Target, the IgGFc-binding protein N-terminal domain-containing protein of Dreissena polymorpha (possibly a single domain of it): MQYEEYIVGLGWISRPCPAGLLYVQDDCECTKVVAVSKPSACTPEIYLPFNNSHYDQSGKNNYILNENVVVDNGKAVFNGYNSQLVIPRFTNVDPSTIVVKVLYTSDHEMLTQPQTILSNGNCGQGSSIGIAESYGSVIFTVGTITTNTISSATVPVYQTASHEKDIVLSFNQGVLKGKLGNNEKVMDHLSRHLHSARCALHIGNSGNVNGGWFKGAIEELSIYLCA

Starting design, an 84-residue minibinder: GEEEAKQFLITLKDAFRNALQLAKKRGYKLTEEELKELFKNMFNDFARFMFPNEEEIERIKEEVGIYDVEDMLEYFIELQEEES

Predicted complex (target, then binder):
């Protein structure tokens, strides 16, 4: 970590950078390299691997309230009647990009009423994102600045032999994609920004005490606000 | 608005078709009364999931109109009979 500096009366001399700084050739100065020039990698805003706990592993310290969810054998187990995880401080900006990935299993093998995997609308506002398994489909919803929760992608469950389901909700600048395994549905020409719901994010319930309780297990859940 | 009602009906129609295909794969054939009950339950449940409150749910019900719903239900009843 050496740089050369011209000093009047002495000519060019070599100098070390101060501790914690690196010489950056493009800036011609010692600086904090990590902070200045590298594009940030897309990292999750929320990461729940459920290895031994329900805690957020994104490194962003999101608080997660656990109501009757049991973490067992690398899975978060939801009982279908009063279990949920709640993230009270989920984003309050109008994002143009969001990706939600969930690996889950469910016990509904018949035409059953909706069970909410996640939603952040249930405080008098439409959600920004919503995912439910309902009557043989996975329903992926987004609420945009100009429309509330009316934009949806619906993917059938009957095309998979496994109770284990790998789903992705992605929204990018007016394009919603809902994916279950290799099956994808796309809704385009939406508004470019999701609206910012001021409700907590609920996992395993819609936030409505009268319904939407998920019964099953989640092995992994991640949310990105980048692509 | 009218566009919201159209999107809701598209979602409901696609989900109802998927529900009937799942039933078929599981070896179930629904009676007309079971189809009507299923459709009614799906309509109400999807409205509660997709719209933020009862005021908006009532508005979408009015915008959808009874005749459009009845025509959709009749279509699926006939479709199941033809495919079985």

The site is a surface of target strands and loops, with the hydrophobic side chains of L111, P114, Y135, I139, I150 and Y158 set among serines and threonines. The binder meets it with two helices and the loop after the second. Every residue numbered above 100 here is the target's, and the rest are the binder's. All structures and binding effects are computed predictions, with no measurements behind them. Each variant is compared with the parent sequence, the best design up to that point.

The E4F, L38M variant is predicted to bind worse than the starting design. On helix 1, E4 only grazes target I150, whereas F4 rests against N148. On helix 2, M38 keeps the leucine's contact with Y135 and adds L111. Elsewhere, T11 loses its hydrogen bond to S152. The contacts give no clear reason for the decline, and neither substitution is kept.

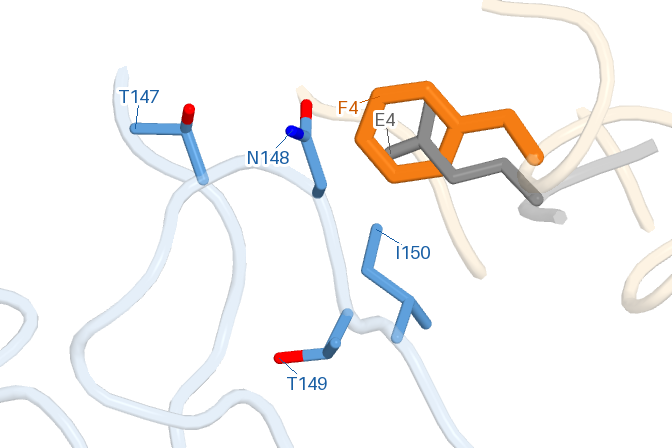
E4F near target N148, T149 and I150, with the old side chain in gray, the new one in orange and target residues in blue. Dashes in these pictures mark polar contacts in a single prediction; the text goes by what most predictions agree on, which may be fewer bonds.

With A15L and F46L, computed binding stays about level. The larger L15 on helix 1 reaches target I139 and T154, which alanine only brushes. On helix 2, L46 gives up the ring's packing against S134, Y135 and I139. Gain and loss may cancel, and the parent sequence is unchanged.

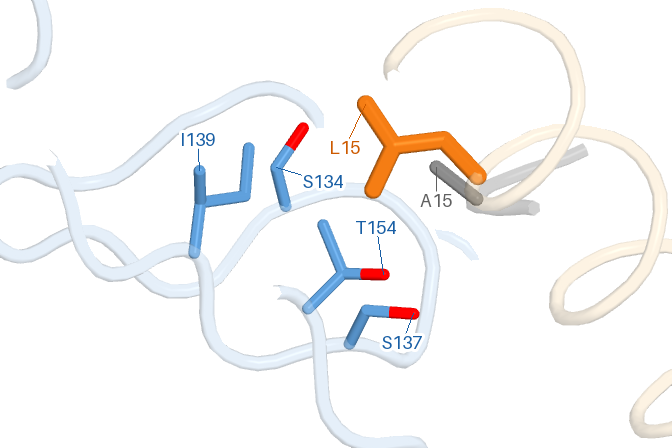
A15L with target S134, S137, I139 and T154.

E4Q together with N41K is predicted to boost binding. Q4 settles against target T149, and a neutral amide may suit this uncharged, largely polar stretch better than a carboxylate. Position 41 on helix 2 only skims Y135 as either residue, and the T11 hydrogen bond to S152 is lost. The credit cannot be divided, and both substitutions enter the parent sequence.

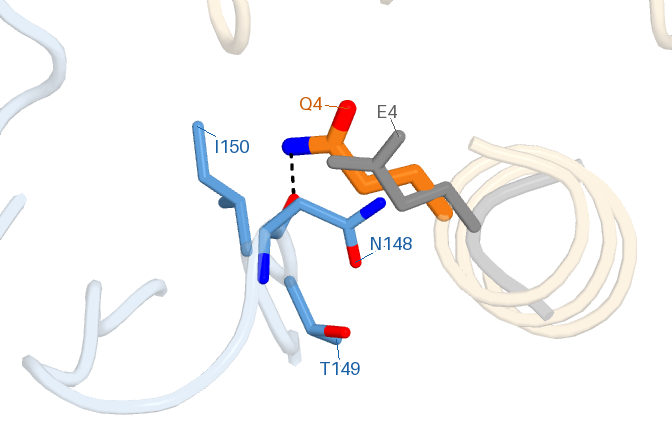
E4Q with target N148, T149 and I150.

Computed binding goes up with A23L and F46I. A23 on helix 1 hardly reaches target M110, but the longer leucine makes hydrophobic contact with L111. I46 holds on to I139 while releasing S134 and Y135. Elsewhere, I10 meets M187, F49 packs against T141, and T11 regains its hydrogen bond to S152. The compact isoleucine may let the helices seat more closely, though neither change is tested alone. Both are carried forward, and the parent sequence now contains Q4, L23, K41 and I46.

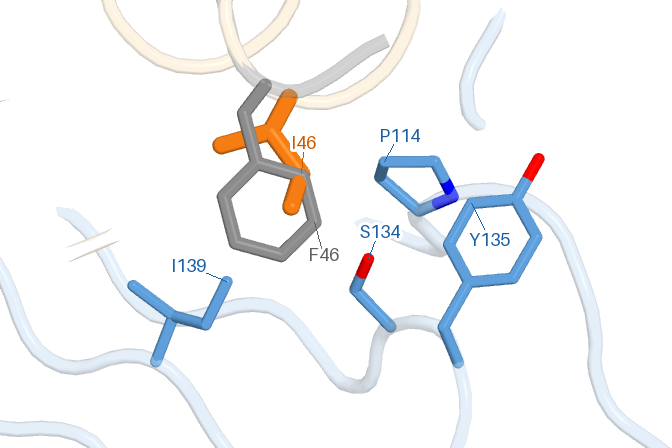
F46I with target P114, S134, Y135 and I139.

R48F with N53T leaves predicted binding much the same. F48 on helix 2 lies against target N208, which the arginine scarcely touches, while loop position 53 stays at the fringe of G124. The added contact brings no evident benefit, and the pair is dropped.

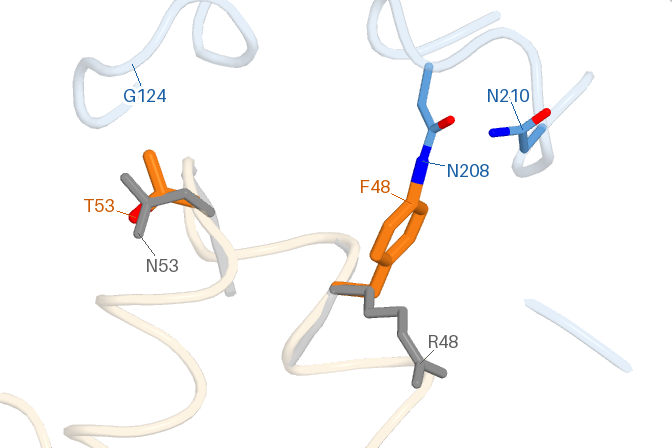
R48F and N53T with target G124, N208 and N210.

Q21E plus K25I also has little effect on computed binding. Both helix 1 positions lean on target Y158 before and after, suggesting that this ring accepts varied neighbors. The I10 contact with M187 disappears at no apparent cost. The parent sequence stays.

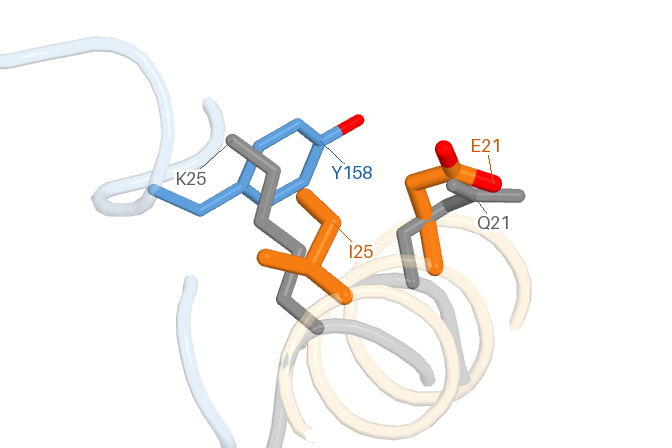
K25I and Q21E with target Y158.

The L38F, I46N variant is predicted to diminish binding. In the parent sequence, L38 bridges target L111 and Y135, but F38 retains only Y135. N46 trades packing on I139 for a hydrogen bond to S134, and I10 leaves M187. The new polar bond probably fails to repay the lost hydrophobic contact. Both substitutions are discarded.

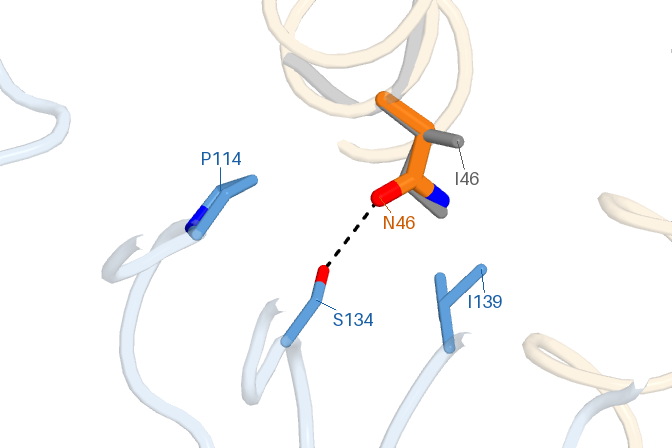
I46N with target P114, S134 and I139.

With A15V and D45Y, computed binding goes down sharply. V15 packs against target S137 and I139. On helix 2, Y45 spreads onto A132 and S134 and hydrogen-bonds to T116, but loses the aspartate's hydrogen bond to Y135. Further off, Q4 shifts from I150 to the N148 backbone and I10 leaves M187. The added bulk may push the binder out of position, so more local contact need not mean a better fit. Neither change is kept.

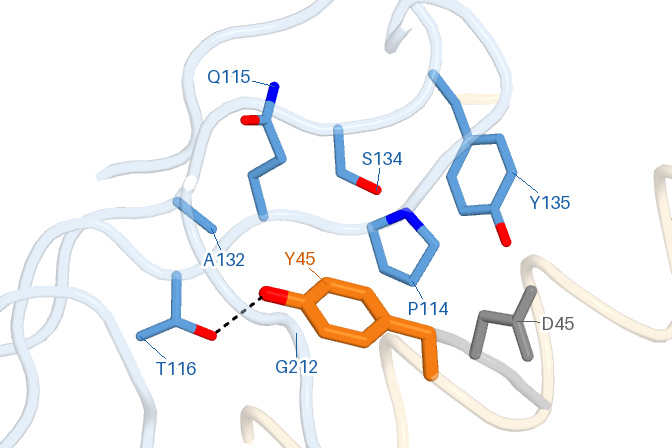
D45Y with target P114, T116, A132, S134 and Y135.

Pairing Q21E with R26K makes little difference to predicted binding. E21 this time has no lasting target contact. At the end of helix 1, K26 loses the arginine's packing and backbone hydrogen bond at target E109 and only grazes M110. I10 again leaves M187. These contacts appear dispensable, and the parent sequence stands.

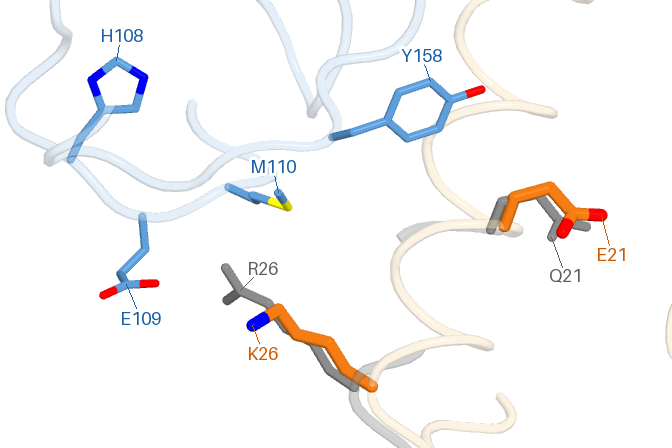
R26K and Q21E with target E109, M110 and Y158.

A19P with K41R is predicted to bind much worse. P19 touches target L111 as alanine does, position 41 remains marginal near Y135, and I10 loses M187. These contacts explain little. Proline lacks a backbone NH and tends to kink helices, so distortion of helix 1 is a plausible cause. The variant is set aside.

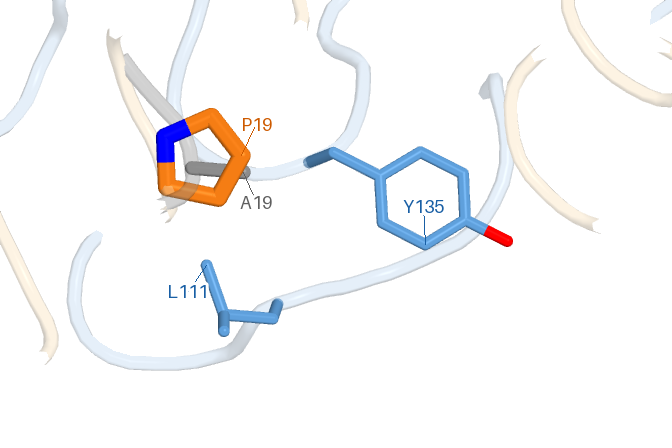
A19P with target L111 and Y135.

Computed binding holds roughly steady with K25A and Y28I. A25 gives up target Y158 and barely reaches Q159. In the loop between the helices, I28 just brushes M110, where tyrosine has no stable contact. The contacts lost at positions 25 and 10 seem to matter little, and the parent sequence is retained.

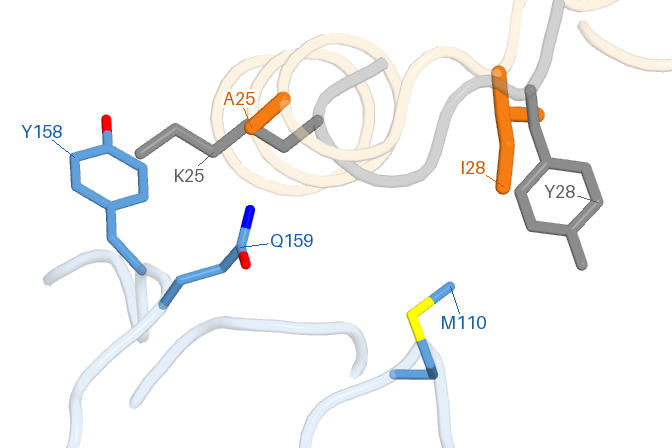
K25A and Y28I with target M110, Y158 and Q159.

The Q4R, A19E variant is predicted to bind worse. R4 keeps target T149 but loses the glutamine's packing and backbone hydrogen bond at I150. E19 leaves L111 for Y135 and a hydrogen bond to the G136 backbone, while K41 gains one to Y135. L23 and L38 also come away from L111, and I10 from M187. A charge at position 19 may disrupt the hydrophobic cluster around L111. Neither substitution is adopted.

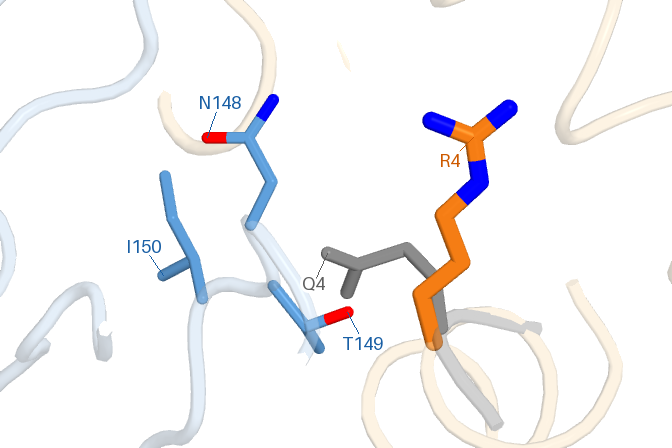
Q4R with target N148, T149 and I150.

Q7N and K25E leave computed binding essentially unchanged. On helix 1, the shorter N7 preserves the hydrogen bond to target S151 but no longer packs against T149. E25 drifts from Y158, and I10 from M187. Position 25 thus seems to tolerate either charge. The parent sequence remains in place.

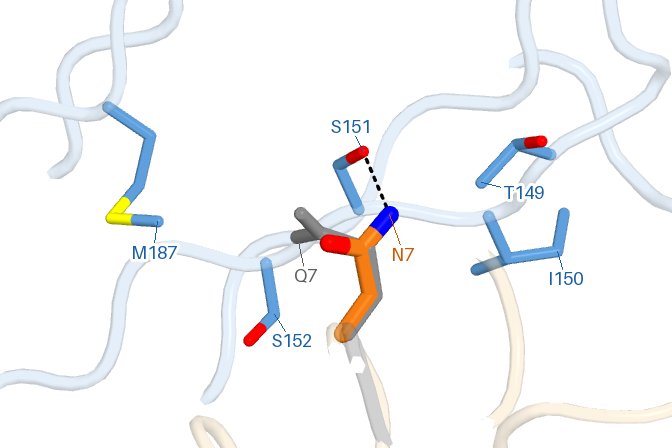
Q7N with target T149, S151 and M187.

Predicted binding goes down with I46Y and F49M. Y46 keeps target I139, adds Y135 and hydrogen-bonds to S134. F49 on helix 2 covers P114, G130, I131, A132, I139 and T141, of which methionine keeps only P114 and I139. R26 gains a salt bridge to E109, but Q7 loses T149, I10 loses M187 and T11 loses its bond to S152. Removing the broad ring at position 49 is a likely cause, although Y46 may contribute. The pair is dropped.

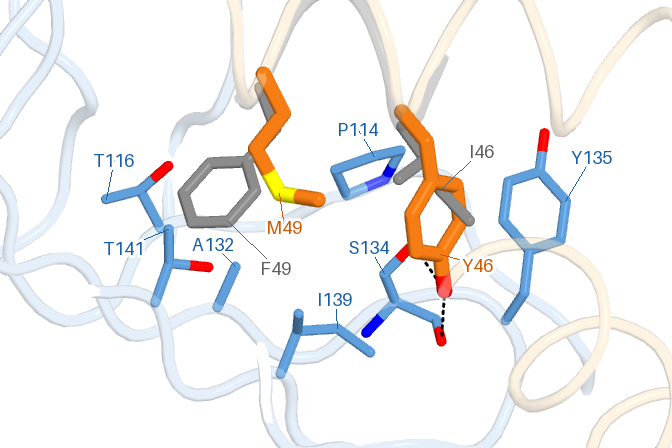
F49M and I46Y with target P114, A132, S134, Y135, I139 and T141.

Q4Y combined with A15T is predicted to diminish binding. Y4 keeps target T149 but moves its hydrogen bond from the I150 backbone to that of N148, and Q7 and I10 lose packing. T15, like alanine, makes only glancing contacts. As with F4, an aromatic ring lands on N148 in a weaker variant, hinting at a poor fit there. The parent sequence is unchanged.

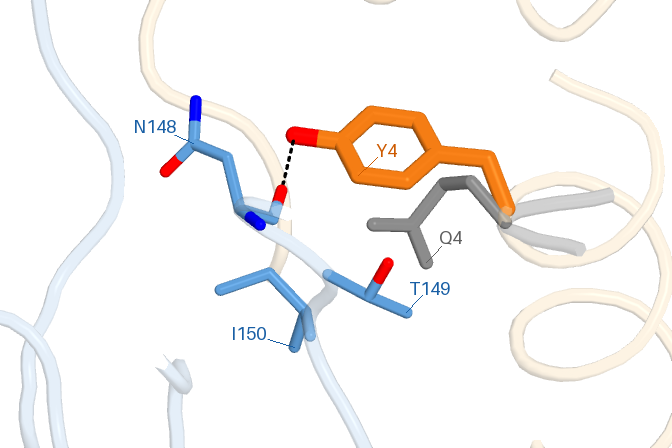
Q4Y with target N148, T149 and I150.

With L22Y and R26I, predicted binding is about the same. Y22 on helix 1 extends the leucine's L111 contact to target M110 and Y158, and Q21 gains a hydrogen bond to Y158. Against that, I26 loses E109 and L38 leaves L111. The changes may offset each other, and neither is kept.

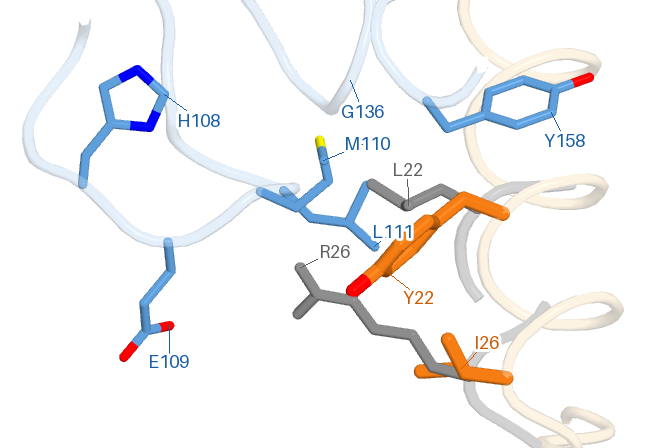
L22Y and R26I with target E109, M110, L111 and Y158.

The best design overall carries E4Q, A23L, N41K and F46I. It is predicted to bind far better than the starting design, with a confidently modelled interface.

Final sequence: GEEQAKQFLITLKDAFRNALQLLKKRGYKLTEEELKELFKKMFNDIARFMFPNEEEIERIKEEVGIYDVEDMLEYFIELQEEES

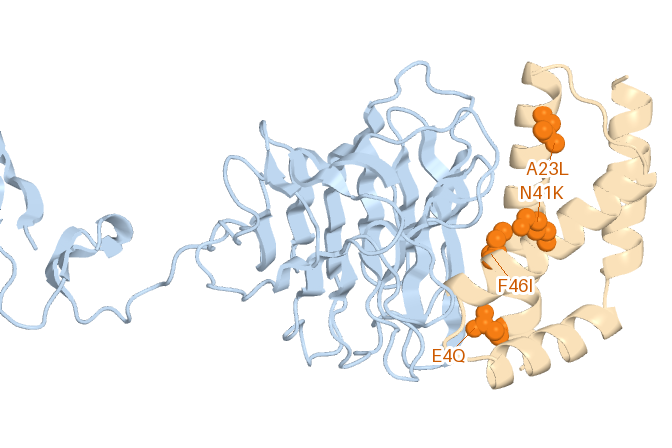
The final complex, with the target in pale blue, the binder in pale orange and side chains that differ from the start as orange spheres.

For this target, the predictions favor two hydrophobic clusters, although every lesson rests on paired substitutions. One surrounds target L111, with a small A19 and leucines at binder positions 22, 23 and 38. The other has the F49 ring lying across the G130 to A132 strand, with aliphatic I46 beside it on I139. Between them, M42 and D45 hold target Y135.

Along helix 1, the favored design has a neutral glutamine at position 4 reaching the I150 backbone, and Q7 hydrogen-bonded to S151. T11 to S152, D14 to K185 and N18 to S137 complete this polar edge, though those positions are never substituted. Positions 21, 25, 26, 28, 48 and 53 appear tolerant, and the I10 contact with M187 seems optional.

The substitutions to avoid, each seen only in variants with lower predicted binding, are aromatics or arginine at 4, valine or threonine at 15, proline or glutamate at 19, methionine or phenylalanine at 38, arginine at 41, tyrosine at 45, asparagine or tyrosine at 46, and methionine at 49. Above all, the predictions favor an unbroken helix 1 and preserved hydrophobic packing over extra hydrogen bonds gained at their expense.